The starting design is a helical minibinder of 71 residues, set against a bacterial adenosylcobinamide kinase, an enzyme of vitamin B12 biosynthesis. All structures and binding outcomes here are computed predictions, not laboratory measurements.

Target sequence: MSKKIFITGGARSGKSSFAEALATELPGKRAYIATAQALDPEMAARIERHRRERDAVWETFEEPLAVADLLRRLQGSHDVVLIDCLTLWLNNVILGRVEADDAILSMSEELVSAFSAFSGTCIVVSNEVGLGIVPDNPLARRFRDLAGIVNQRAAAAADEAYFVASGIPVRMK

Starting binder sequence: GRELLEFLKYFLLEFGIDEELAERAVEIIEEYEGDPEEAFSELRELFADADDDDAEQALYLLRQAVKAANQ

Modelled complex:
């Protein structure tokens, strides 16, 4: 009944819309974990009005870094969790000055462990970044390589995985 | 520095921000170096017409980058 679902795709693929649609069709209390935070009252109000008009059944949590801890705290209180997105989470970790790749990957293992252990359904969204042109910027290459590893780990831990292209989900496992 | 700005541009493009907007965002950060409040004010204006979800993600990233560039 509970499932772990990994959803990936390129920019503007429809991956977030597909993830939201899956979560909305499941019964129970839903949490949305945004890895971005609203930065000022004007932007917060604009986003909140939009969300209230679409869906009144989500509880939204803004957590850029401690996603594993939050997911563990939601254990038993929420039936469905949507995390959007791992890619931005990784950027938050890198810009937060975690300098060793091993330390970054250890943080990702903790997140994937919490994802795998969640008692209800957990859906995680991430960008596919490996199909594009390899950047000639060292920081961008590092990000791209780490994102690939994090995506592999999340997908391996998931029960179902989807690649979304042009608004169409393709089931990968 | 310049490496950070190039990474930022790459990241914005991977998140689906149009190249013209990504270029302008990077220019604003560079132009307003040393004045993070003004940089962010200009960035908010730049994304005023963008879809709310796209603007939220982009502005969050850009604010973090502005803070990092000015430390």
């Amino acid at each position: 009944m509970s499932k772990k679902i990994f959803i990936t795709g390129g920019a503007r693929s429809g991956k977030s819309s597909f993830a939201e649609a899956l979560a909305t069709e499941l019964p129970g209390k839903r949490a949305y974990i945004a890895t971005a935070q609203a930065l000022d009252p004007e932007m917060a109000a604009r986003i909140e009005r939009h969300r209230r008009e679409r869906d009144a059944v989500w509880e939204t949590f803004e957590e850029p870094l401690a996603v594993a801890d939050l997911l563990r705290r939601l254990q038993g209180s929420h039936d469905v969790v949507l995390i959007d997105c791992l890619t931005l989470w990784l950027n938050n970790v890198i810009l937060g000055r975690v300098e060793a790749d091993d330390a970054i990957l250890s943080m990702s293992e903790e997140l994937v462990s919490a994802f795998s252990a969640f008692s209800g359904t957990c859906i995680v969204v991430s960008n596919e970044v490996g199909l594009g042109i390899v950047p000639d910027n060292p920081l961008a290459r590092r990000f791209r390589d780490l994102a690939g590893i994090v995506n592999q780990r999340a997908a391996a831990a998931a029960d179902e995985a989807y690649f979304v292209a042009s608004g169409i989900p393709v089931r990968m496992k | 520095g310049r490496e950070l700005l190039e990474f930022l541009k790459y990241f914005l493009l991977e998140f689906g921000i149009d190249e013209e907007l990504a270029e302008r965002a990077v220019e604003i950060i560079e132009e307003y170096e040393g004045d993070p409040e003004e940089a962010f004010s200009e960035l908010r204006e730049l994304f005023a017409d963008a879809d709310d979800d796209d603007a939220e993600q982009a502005l969050y990233l850009l604010r973090q980058a502005v803070k990092a560039a000015n430390q």

The binder rests mainly on its first and fourth helices. The first lays Phe7, Tyr10, Phe11 and Phe15 across a largely nonpolar target surface that includes Leu88, Leu139 and Phe143. The fourth sets Tyr60 beside the target loop from Ala36 to Leu39, while the binder's Asp52, Asp53 and Asp54 pair with target arginines. Each mutant is made from the best design so far and compared with it.

Glu6Tyr, in the binder's first helix, replaces a glutamate that only grazes target Asn137. Predicted binding is about the same, and the mutation is not kept. The ring rests against Asn137, apparently too peripheral a contact to matter.

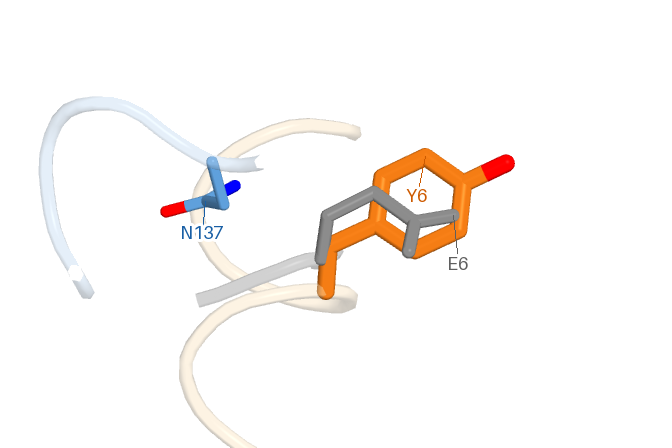
Glu6Tyr beside target Asn137, with the old side chain in gray, the new one in orange and target residues in blue. Dashes in these pictures mark polar contacts in a single prediction; the text counts only contacts that most of the models share.

Phe7Thr and Phe11Tyr together alter the first helix, where Phe7 lies against target Leu139, Ala140 and Phe143, and Phe11 against Thr87, Leu88, Asn91 and Phe143. The pair is predicted to weaken binding and is dropped. The model cannot place this mutant reliably. Removing a ring and adding a hydroxyl could each disturb a greasy patch, but their effects cannot be separated.

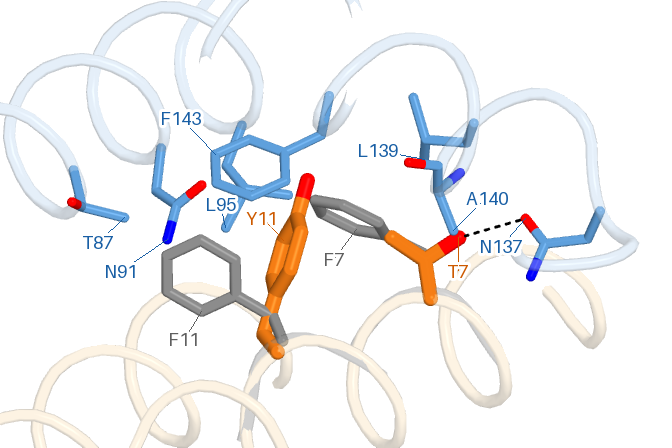
Phe7Thr and Phe11Tyr, with target residues including Asn91, Leu139 and Phe143.

Glu3Ile changes a first-helix residue that touches target Pro138 and hydrogen-bonds through its backbone to Asn137. The modelled interface is no better or worse, so Glu3 stays. Isoleucine loses the Pro138 contact but keeps the backbone bond, which needs no particular side chain.

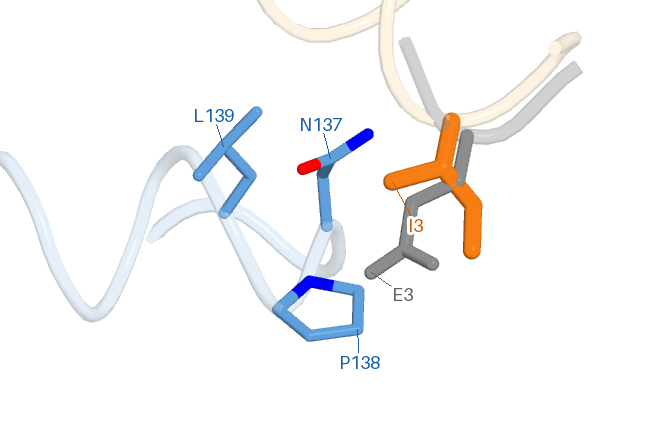
Glu3Ile near target Asn137, Pro138 and Leu139.

In the fourth helix, Arg63Trp replaces an arginine that leans on target Leu39. The mutant is about as likely to bind, by the model, and is set aside. Tryptophan still covers Leu39 and adds a hydrogen bond to target Asp40, suggesting that either large side chain can serve.

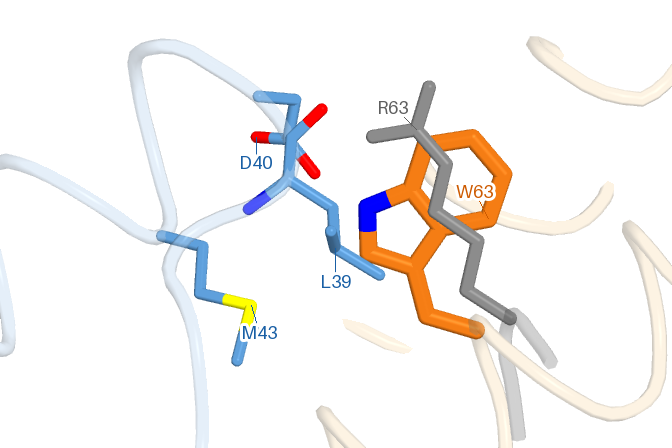
Arg63Trp with target Leu39, Asp40 and Met43.

Arg44Tyr, in the third helix, changes the salt-bridge partner of target Asp40. Predicted binding holds level, and Arg44 remains. Tyrosine hydrogen-bonds to Asp40 and lies against target Glu42 and Met43, probably an even trade for the charge pair.

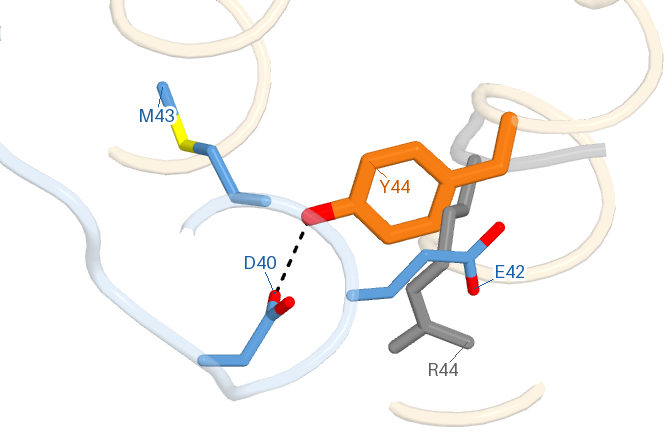
Arg44Tyr with target Asp40, Glu42 and Met43.

Asp53His and Tyr60His both fall in the fourth helix. Asp53 forms a salt bridge with target Arg51, and Tyr60 touches target Ala36, Gln37, Leu39 and Leu88. Together they are predicted to strengthen binding, and this mutant becomes the best design so far. His53 hydrogen-bonds to target Asp84. His60 stays against Ala36 and Leu88 while hydrogen-bonding to Asn92 and the backbone of Gln37. A compact ring with two polar nitrogens seems suited to this partly polar site, though neither mutation can be credited alone.

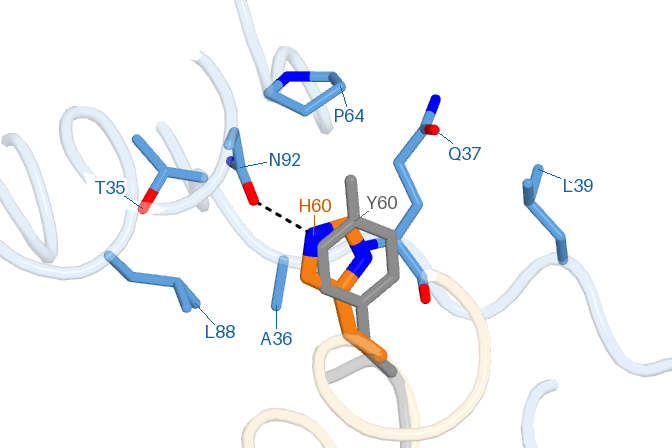
Tyr60His among target residues including Ala36, Gln37, Leu88 and Asn92.

Phe11Met replaces the first-helix ring that now touches target Leu88, Asn91 and Phe143. The modelled interface improves greatly, and the mutation is carried forward. Methionine keeps the Asn91 and Phe143 contacts, while the binder's Leu61 now reaches Leu88. A slimmer, flexible side chain may let both helices settle more closely on the target.

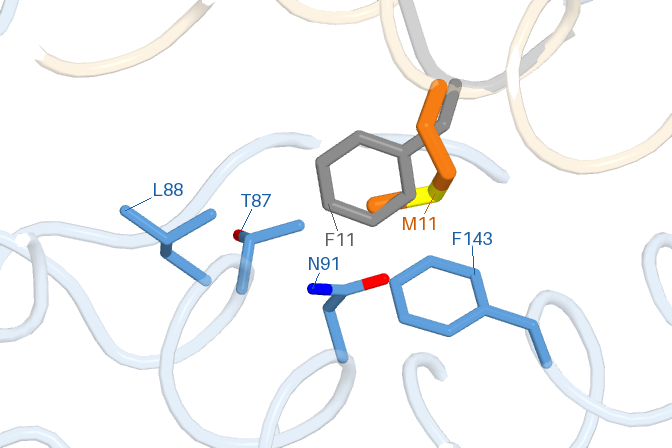
Phe11Met with target Thr87, Leu88, Asn91 and Phe143.

Leu4Phe enlarges a first-helix residue that just brushes target Leu95 and Leu139. It is predicted to diminish binding, so Leu4 stays. The ring gets no firmer hold on either leucine, and the binder's Phe7 loses contact with Leu95. The extra bulk may nudge the helix out of place.

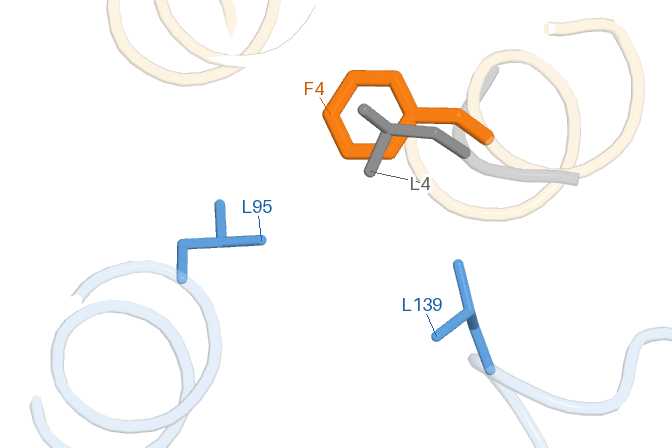
Leu4Phe near target Leu95 and Leu139.

His60Asn changes the fourth-helix residue that touches target Ala36 and Leu88 and hydrogen-bonds to Gln37 and Asn92. This mutant is far less likely to bind, by the model, and is discarded. Asparagine holds on to Ala36 and the Gln37 backbone but loses Leu88 and Asn92. It appears too short to span the site, so polarity alone is not enough.

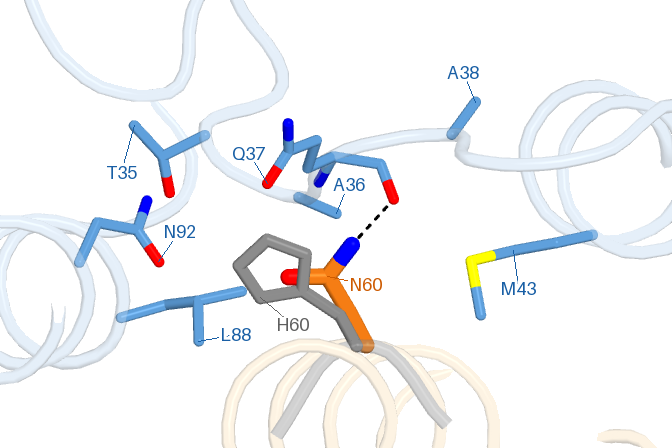
His60Asn with target residues including Ala36, Gln37, Leu88 and Asn92.

Ala55Arg lengthens a fourth-helix residue that has no consistent contact with the target. The modelled interface is essentially unchanged, and alanine is retained. The new positive charge comes near target Arg46 without evident cost, perhaps because an exposed arginine can bend away.

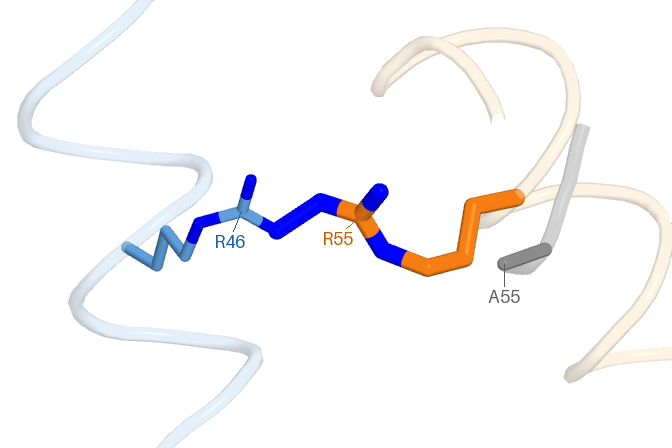
Ala55Arg near target Arg46.

Next along the helix, Glu56Val replaces a glutamate that touches target Ala36 and lies near the like charge of target Glu62. The mutation is predicted to boost binding and joins the best design so far. Valine nestles against target Met43 and Ile47. The gain plausibly comes from adding nonpolar contact while removing a repulsion.

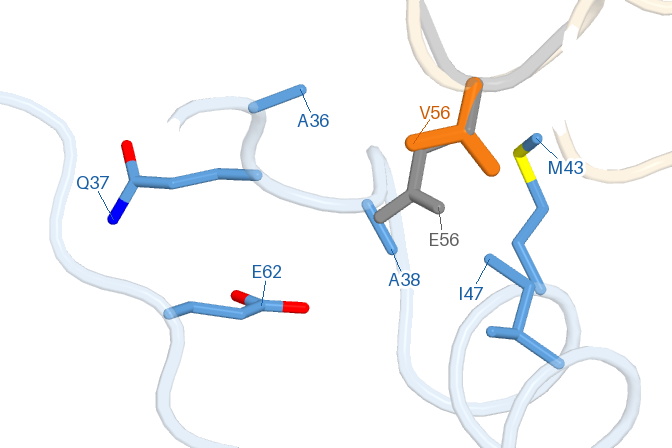
Glu56Val with target residues including Met43, Ile47 and Glu62.

Gln64Leu alters a fourth-helix residue in glancing contact with target Asn91, Asn92 and Leu95. Predicted binding scarcely moves, and Gln64 stays. Leucine sits against Asn92 and Leu95, but first-helix contacts are reshuffled, with Phe7 leaving target Leu95. Gains and losses may cancel.

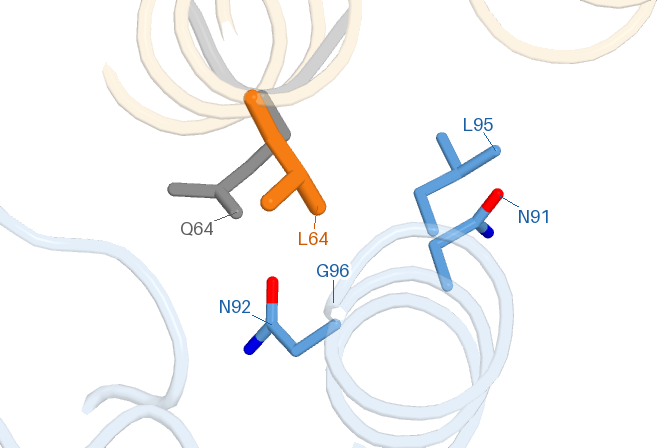
Gln64Leu with target Asn91, Asn92, Leu95 and Gly96.

Asp54Thr changes a fourth-helix residue that began paired with target Arg12 but by now has no stable partner. The modelled interface deteriorates, so Asp54 is kept. Threonine finds no partner either, and local contacts do not explain the result. Elsewhere, the binder's Phe40, Arg44 and Leu59 all lose touch with target Leu39, hinting at a wider shift.

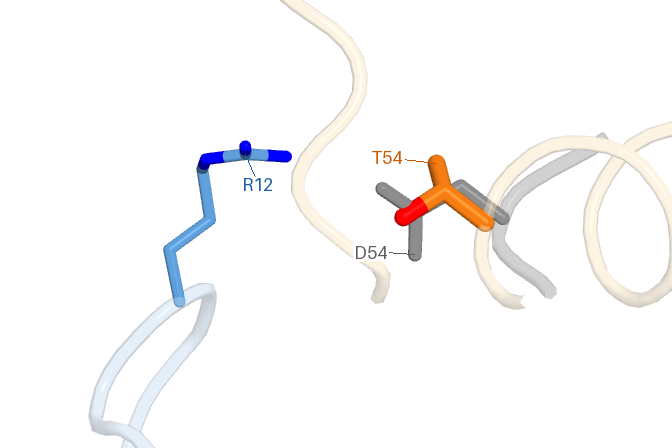
Asp54Thr near target Arg12.

Glu3Pro and Arg63Lys alter the first and fourth helices together. Glu3 touches target Pro138 and Leu139 and hydrogen-bonds to Asn137 and the Leu139 backbone, while Arg63 lies on target Leu39 and hydrogen-bonds to the Ala38 backbone. The combination is predicted to weaken binding and is not adopted. Proline keeps only the Asn137 bond, and lysine only the Leu39 contact. The lost bonds to the target backbone may matter, but either mutation could be responsible.

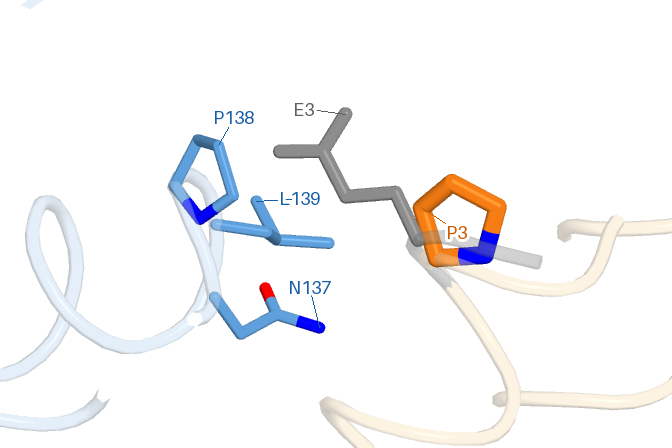
Glu3Pro with target Asn137, Pro138 and Leu139.

Phe7Tyr is combined with Ala55Arg. In the first helix Phe7 lies against target Leu95, Leu139, Ala140 and Phe143, and in the fourth Ala55 now skims target Met43. By the model, binding is about as likely as before, and neither is kept. Tyrosine preserves the ring's contacts and adds a hydrogen bond to target Asn91, while Arg55 again approaches target Arg46. The aromatic ring is probably what counts at position 7.

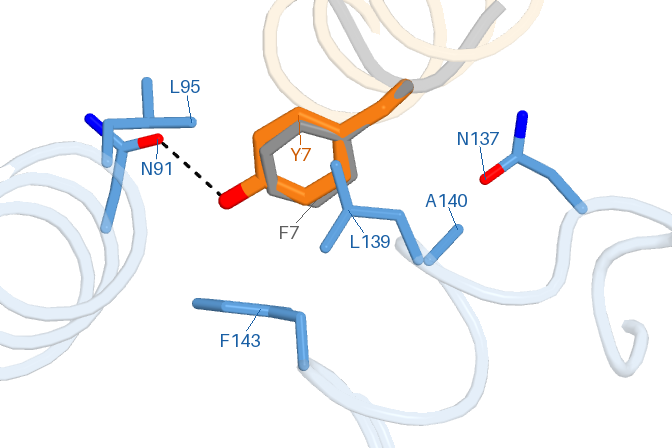
Phe7Tyr with target residues including Asn91, Leu95, Leu139 and Phe143.

Met11Ile replaces the first-helix methionine resting on target Asn91 and Phe143. The mutant is less likely to bind, by the model, so Met11 stays. Isoleucine touches the same residues, but binder contacts with target Leu95 and Leu39 are lost elsewhere. Its stiff, branched shape may, like phenylalanine's ring, fit less readily than methionine.

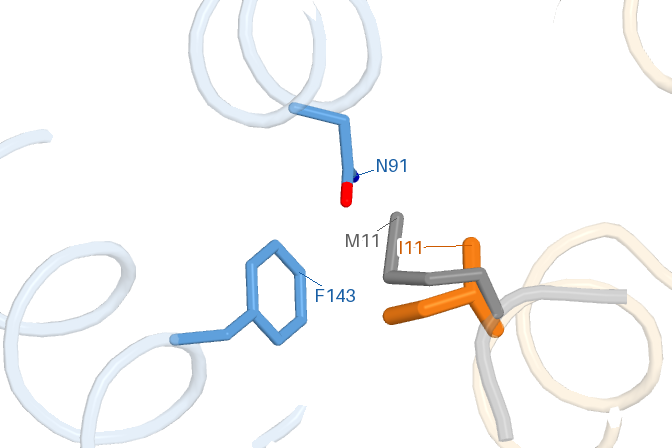
Met11Ile with target Asn91 and Phe143.

The best design overall carries Phe11Met, Asp53His, Glu56Val and Tyr60His. It is predicted to bind far more strongly than the starting design, with a confidently modelled interface.

Final binder sequence: GRELLEFLKYMLLEFGIDEELAERAVEIIEEYEGDPEEAFSELRELFADADDHDAVQALHLLRQAVKAANQ

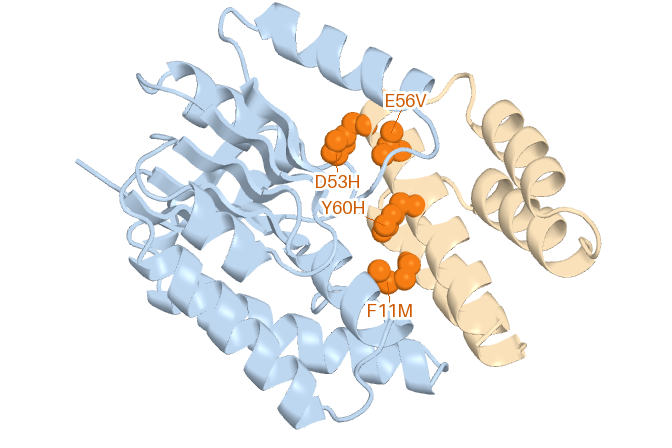
The whole final complex, with the target in pale blue, the binder in pale orange and side chains that differ from the start as orange spheres.

Against this target, the predictions favor a nonpolar face on the binder's first helix, with an aromatic ring at position 7 over target Leu139 and Phe143 and a flexible methionine at 11. On the fourth helix they favor a small hydrophobic residue at 56 against target Met43 and Ile47, and histidine at 60 bridging target Gln37 and Asn92. His53, facing target Asp84, accompanies these, although its own contribution is untested. Extra contacts from binder positions 6, 44, 63 and 64 bring no clear predicted gain. The predictions argue against phenylalanine at 4, phenylalanine or isoleucine at 11, threonine at 54, glutamate at 56 and asparagine at 60, and against pairing Thr7 with Tyr11 or Pro3 with Lys63.